# Side-chain swaps in a minibinder against a DUF2963 domain-containing protein

The target was a DUF2963 domain-containing protein from 16SrI, modelled with this sequence: MINKTTIYYRADKTIDYIFENDKETGYIIKKTQYQSDGTNIDYVSEYDKDTGQEVKVTFYQFDGKTIECIAEYDKGTCKLVKDTTYQSDGKTIRKINEYNQSTGESIKDIYYQIDGKTIAYVNEYDDNGTLIQTIYYNDDGTVKDIINF

The starting design was a minibinder of 63 residues: MNSSSSSIRELRVNPGFLRKPSKERIILILIELFGEVSANAGSEEREEMLEILKKLIEEVQSA

Modelled complex:
């Protein structure tokens, strides 16, 4: 038995969104949200099949095909724990933000150089989500500058 | 001048930024701007920009 897929339409008969339900639990496990044109994907949400909590959202660029960013949530606390923003190619990382899964407060922001592999700088936060340090890096990964707050 | 003028995706992906104190938000913007404008700067020019950044951060913190 396969998962159930249901299409929902707008008043103008374009596709609004598509649900996929888990065959065993009946919970929604995937939502595909379309832009107003009913053709290009806006975002895809993924849900934990056991808890029904949203765990991942993939946002697409206006073409409905190229990834813009991905947000990830803790299924127990429902808090945002990580987001990844991509460059225009939808494959090369631009930045990663990390959050405390219990409080939702910022832990670390990682900004990459254009290659999407070499770290350009990092922001670090304390337990209350307050910025405490920025570190800028050389191309070879050695520390260039530190700003303490 | 309402949150609807901002990208909905920005609000959904970067909610931690909006919850920060206004001084910290300004400092984070300055940090990002420095990273972008200094990326291809020579060492002398970059050093001058970093000095300016540190002074701006001090002004924001003391305001």

All structures and effects on binding described here were computed by a predictive model, and none was measured in the laboratory.

## Helices 3 and 4 and the target's C-terminal region

The first mutant, Ser43Asp in the binder's helix 4, ranked about level with the starting design. Neither serine nor aspartate made a lasting contact with the target, which may explain why the added charge mattered so little. Although binder Lys20 gained a hydrogen bond to the backbone of target Gly129, the starting design remained the baseline.

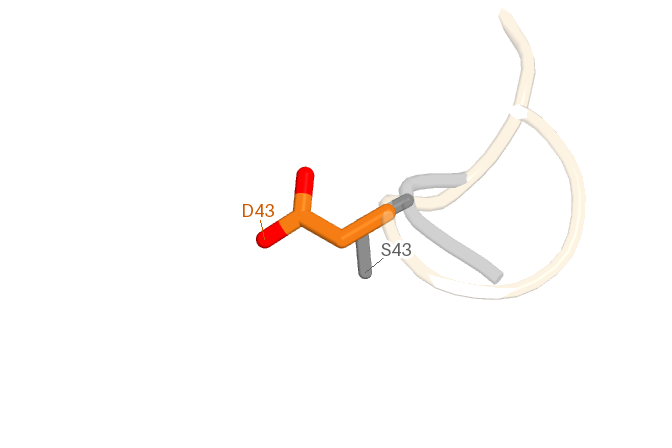
Ser43Asp is shown with the old side chain in gray and the new one in orange; target residues, blue in close-ups, are here too distant to be drawn. Throughout, dashed lines are the polar contacts of just the one model drawn; the text follows the consensus of the predictions, so the two can differ.

Pairing Ile27Met in helix 3 with Leu53Asp in helix 4 decreased predicted affinity. In the baseline, binder Ile27 had rested on target Phe149 and binder Leu53 on target Ile147, but the mutant could not be placed on the target with confidence. A carboxylate facing a nonpolar side chain was a plausible liability, although the effects of the two swaps could not be separated.

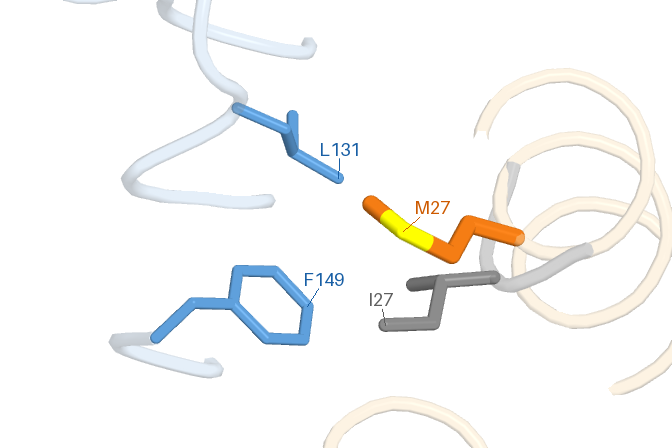
The binder's Ile27Met swap is shown with target Leu131 and Phe149.

Glu59Leu, near the end of helix 4, left predicted affinity essentially unchanged. The position did not engage the target with either residue, so the new hydrophobic side chain apparently had nothing to cover. The swap was not kept.

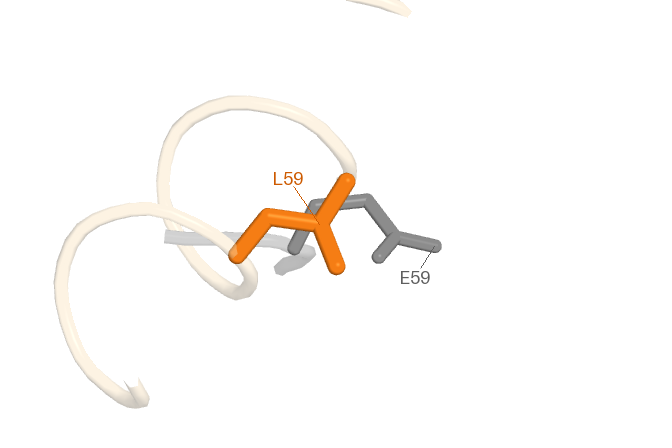
Glu59Leu is shown on the binder, with no target residue near enough to draw.

The Leu50Met mutant, also in helix 4, was predicted to bind better. Leucine had lain against target Asp145 and Ile147, and methionine preserved those contacts while also reaching target Tyr136. Its longer, unbranched side chain probably fitted more easily against the aromatic ring. This mutant became the baseline.

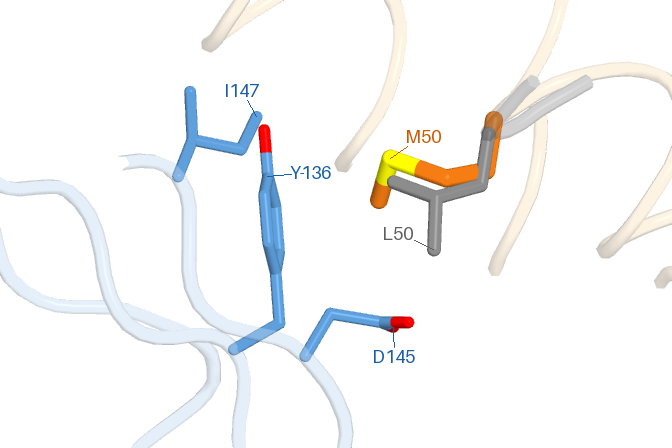
Leu50Met is shown beside target Tyr136, Asp145 and Ile147.

## The junction of helices 1 and 2

Asn14Val, in the loop after helix 1, scored below the new baseline. Asparagine had only grazed target Lys95, Asn97 and Tyr99, and valine held no persistent contact. Such faint interactions hardly explained the decline; possibly the branched valine was less suited to the shape of the loop.

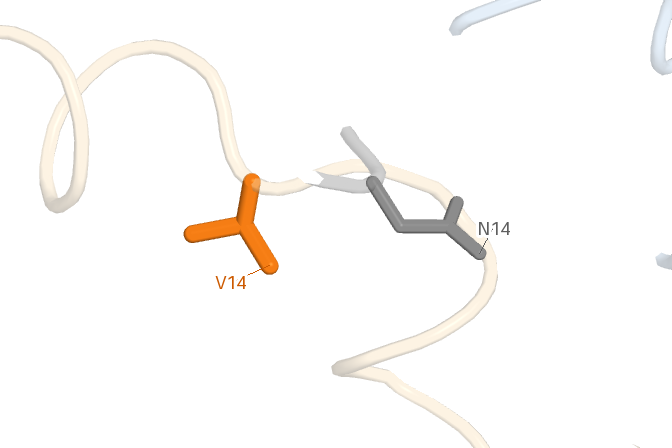
Asn14Val is shown with the old binder overlaid on the new pose and no target residue within drawing range.

With Leu11Arg in helix 1, the ranking stayed about where it was. Neither side chain settled against the target, consistent with a position tolerant of very different chemistries. A hydrogen bond appeared between binder Arg19 and the backbone of target Gly104, but the baseline was retained.

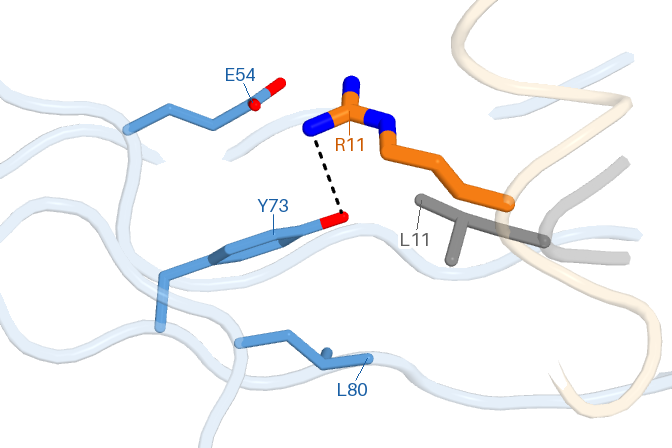
Leu11Arg is shown with target Glu54, Tyr73 and Leu80.

Pro15Ser in helix 2 scored on a par with the baseline and was not adopted. Proline and serine each made only glancing contact with target Leu80, so there seemed to be little packing to lose. Elsewhere, binder Arg12 gained a salt bridge to target Glu54 and binder Arg19 a hydrogen bond to the backbone of target Gly104, without evident benefit.

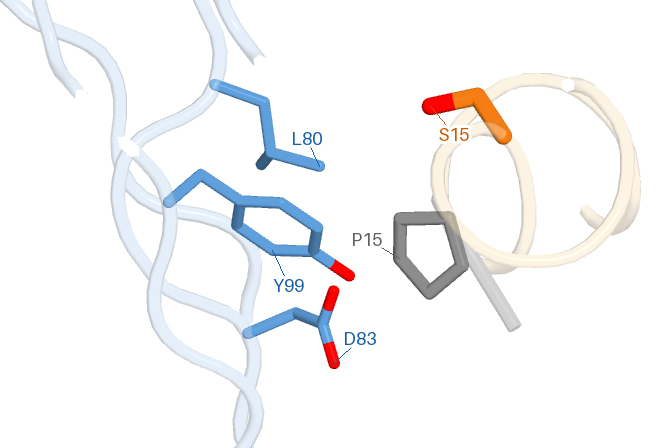
Pro15Ser is shown near target Leu80, Asp83 and Tyr99.

## The aromatic patches of the target

A mutant combining Ile8Glu in helix 1 with Arg46Phe in helix 4 ranked higher. Binder Ile8 had lacked a stable partner, whereas glutamate lay against target Tyr43 and Phe59. Nearby, binder Arg9 gained packing against target Glu68 and Cys69, and binder Arg12 formed a salt bridge with target Glu54.

At binder position 46, arginine had paired with target Asp145 but had also pressed against the similarly charged target Lys144. Phenylalanine gave up the salt bridge, kept the packing against that lysine and added target Tyr136. Exchanging charge repulsion for aromatic contact may have helped, although neither swap was tested alone. Both were carried into the baseline.

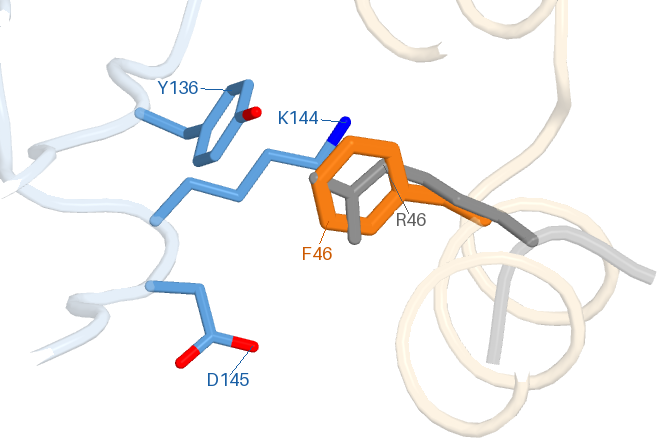
Arg46Phe is shown with target Tyr136, Lys144 and Asp145.

Restoring the original helix 4 residues through Phe46Arg and Met50Leu decreased predicted affinity sharply. Arginine recovered its salt bridge to target Asp145, along with its closeness to the positive target Lys144, while leucine touched only that aspartate. Binder Asn14 also lost a backbone hydrogen bond to target Tyr99, and binder Lys54 a salt bridge to target Asp145. Neither swapped position now reached target Tyr136, suggesting that covering this ring was worth more than the restored ion pair.

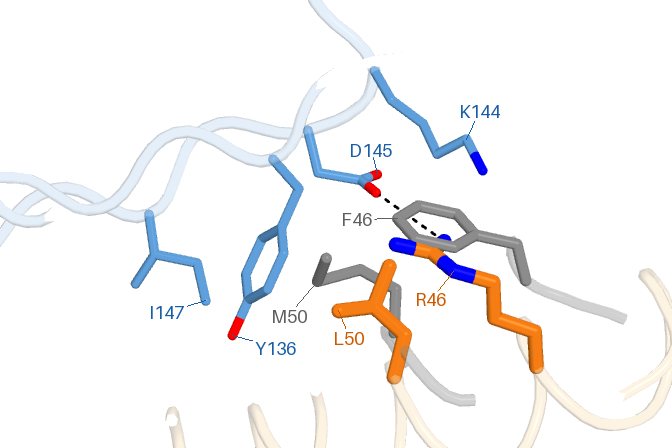
Phe46Arg and Met50Leu are shown with target Tyr136, Lys144, Asp145 and Ile147.

The mutant carrying Glu8Met in helix 1 and Ile27Asn in helix 3 scored far below the baseline. Methionine did not keep glutamate's contacts with target Tyr43 and Phe59. Binder Arg9 lost its packing against target Glu68 and Cys69, and binder Asn14 its backbone bond to target Tyr99, although binder Lys54 gained contact with target Ile147. The new asparagine still met target Phe149, but a polar amide was probably a poorer partner for that ring than isoleucine. Either swap could have driven the decline.

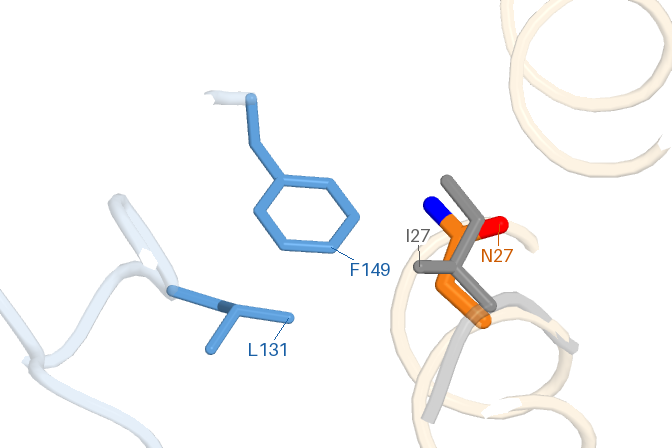
Ile27Asn is shown beside target Leu131 and Phe149.

Phe34His in helix 3, together with Glu47Met in helix 4, gave a mutant predicted to bind much worse. No reliable arrangement of the complex emerged, so its contacts could not be assessed. In the baseline, binder Phe34 had leaned on target Tyr136, while binder Glu47 had no regular partner. This made the loss of phenylalanine the likelier cause, without establishing it.

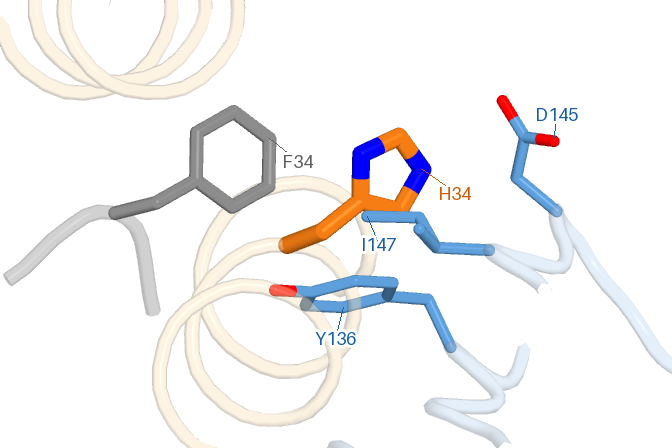
Phe34His is shown with target Tyr136, Asp145 and Ile147, the mutant being overlaid on the earlier design's pose.

When Pro15Ser in helix 2 accompanied Phe34His, the design ranked far lower. In this baseline the proline sat against target Leu80 and Tyr99, and serine held neither. The adjacent binder loop also loosened: Val13 left target Cys69, and Asn14 lost its backbone hydrogen bonds to target Asp83 and Tyr99. Histidine stayed against target Tyr136 and even formed a hydrogen bond to it. The earlier neutrality of Pro15Ser cast suspicion on the polar histidine, but the proline now had more packing to lose, so both swaps may have contributed.

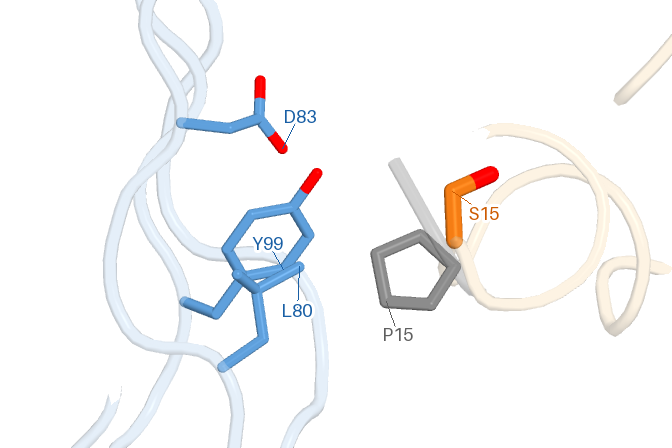
The Pro15Ser swap of this mutant is shown with target Leu80, Asp83 and Tyr99.

Predicted affinity decreased greatly with Ile31Leu and Phe34Gln, both in helix 3. Binder Ile31 had nestled among target Tyr121, Thr134 and Phe149, with binder Phe34 against target Tyr136, whereas the mutant's placement was uncertain. Reshaping one hydrophobic side chain and making its neighbour on the helix polar may have spoiled the fit of this face, though the share of each was unknown.

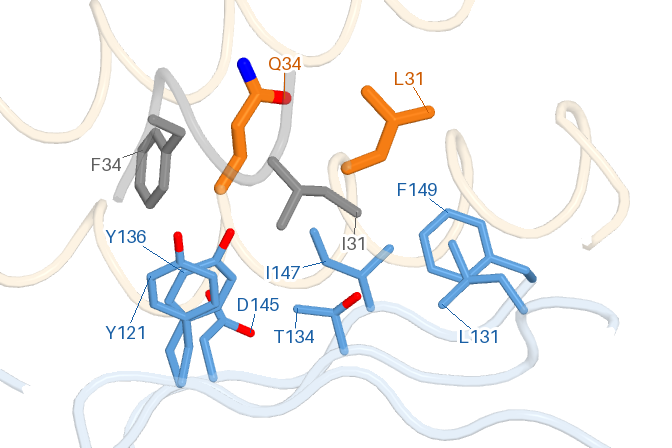
Ile31Leu and Phe34Gln are overlaid on the earlier design's pose, with target residues including Tyr121, Thr134, Tyr136 and Phe149.

## The binder's N-terminal segment and the face of helix 4

Arg9Gln in helix 1 and Val13Ala in the following loop together scored below the baseline. Arginine had formed a salt bridge with target Glu68 and lain along target Phe59 and Cys69, while valine had touched target Phe59, Cys69 and Asp83. Neither replacement maintained a contact. Binder Arg12 switched from target Glu54 to target Asp42, and binder Asn14 lost its backbone bonds to target Asp83 and Tyr99. The combined loss of charge and bulk probably loosened this segment.

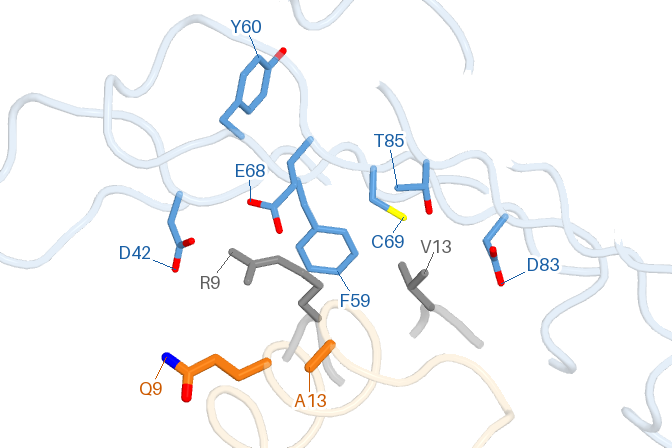
Arg9Gln and Val13Ala are shown with target residues including Asp42, Phe59, Glu68, Cys69 and Asp83.

Gly16Pro in helix 2, combined with Ser43Asp in helix 4, increased predicted affinity. Where glycine had made no sustained contact, proline fitted against target Tyr99 and Glu105, and its ring may also have stiffened the backbone. The aspartate merely brushed target Lys144. Because Ser43Asp alone had been neutral, albeit in the starting design, proline was the more probable source of the gain. Both swaps entered the baseline.

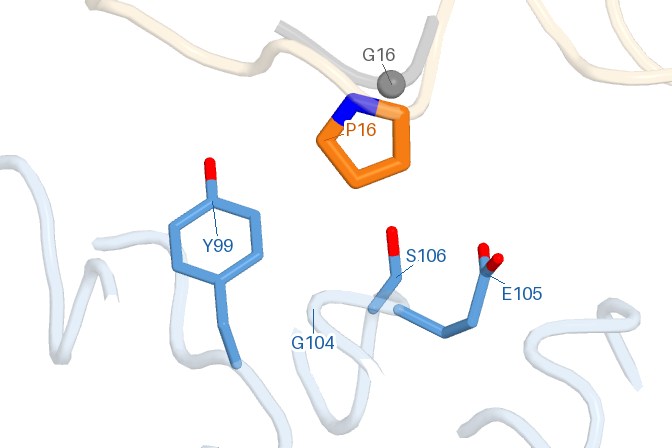
Gly16Pro is shown with target Tyr99, Gly104, Glu105 and Ser106.

The Met50Asp mutant, in helix 4, was predicted to bind far worse. Methionine's packing against target Tyr136, Asp145 and Ile147 gave way to a negative charge beside target Asp145. Binder Phe46 also lost contact with target Tyr136, although that tyrosine gained packing from binder Leu53 and a hydrogen bond with the backbone of binder Ile31. Charge repulsion and the loss of nonpolar surface were the likely reasons for the decline.

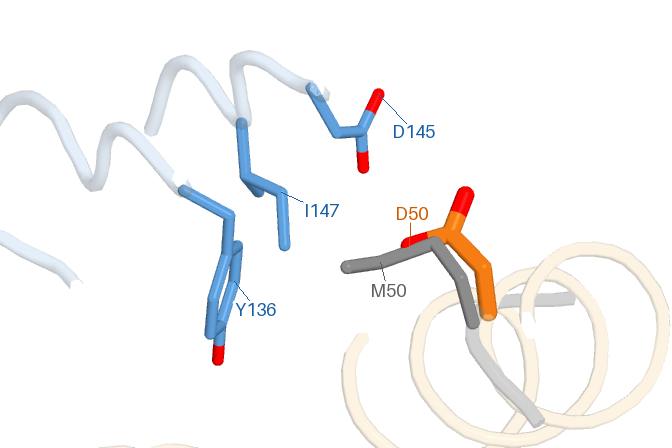
Met50Asp is shown beside target Tyr136, Asp145 and Ile147.

## The interface as a whole

The best design carried Ile8Glu, Gly16Pro, Ser43Asp, Arg46Phe and Leu50Met. It ranked far higher than the starting design, and its interface was predicted with confidence.

Its sequence was: MNSSSSSERELRVNPPFLRKPSKERIILILIELFGEVSANAGDEEFEEMMEILKKLIEEVQSA

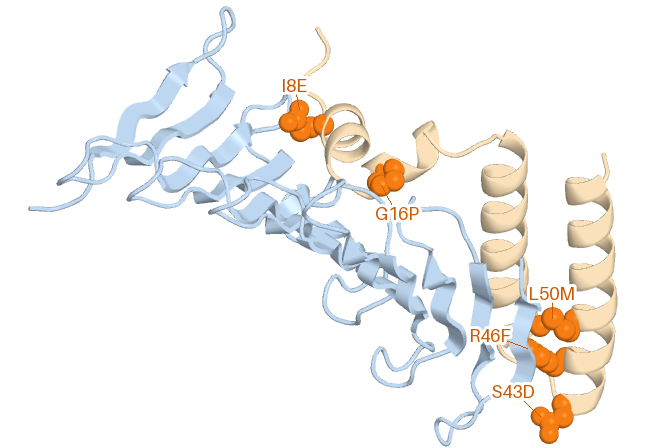
The whole final complex is shown with the target in pale blue, the binder in pale orange and the side chains that differ from the start as orange spheres.

The predictions favored a hydrophobic binder face over target Tyr136, Ile147 and Phe149. The clearest evidence came from binder position 50, where flexible methionine ranked above leucine and far above aspartate. Aromatic Phe34 and Phe46 and aliphatic Ile27, Ile31 and Leu53 extended this face of the binder, although their support came only from paired swaps.

Toward the binder's N-terminus, the favored arrangement placed Glu8 against target Tyr43 and Phe59, a long, positive Arg9 beside target Glu68, and a nonpolar Val13 against target Cys69. Binder Asn14, whose backbone bonded to target Asp83 and Tyr99, was preferred to valine, and binder Pro15 and Pro16 supplied compact rings against that same tyrosine. The single swaps at binder positions 11, 43 and 59 made little difference.

The predictions weighed against an acidic side chain at binder position 50, beside target Asp145, and, less certainly, against polar replacements elsewhere on the hydrophobic face, arginine beside target Lys144, and smaller side chains at binder positions 9 and 13.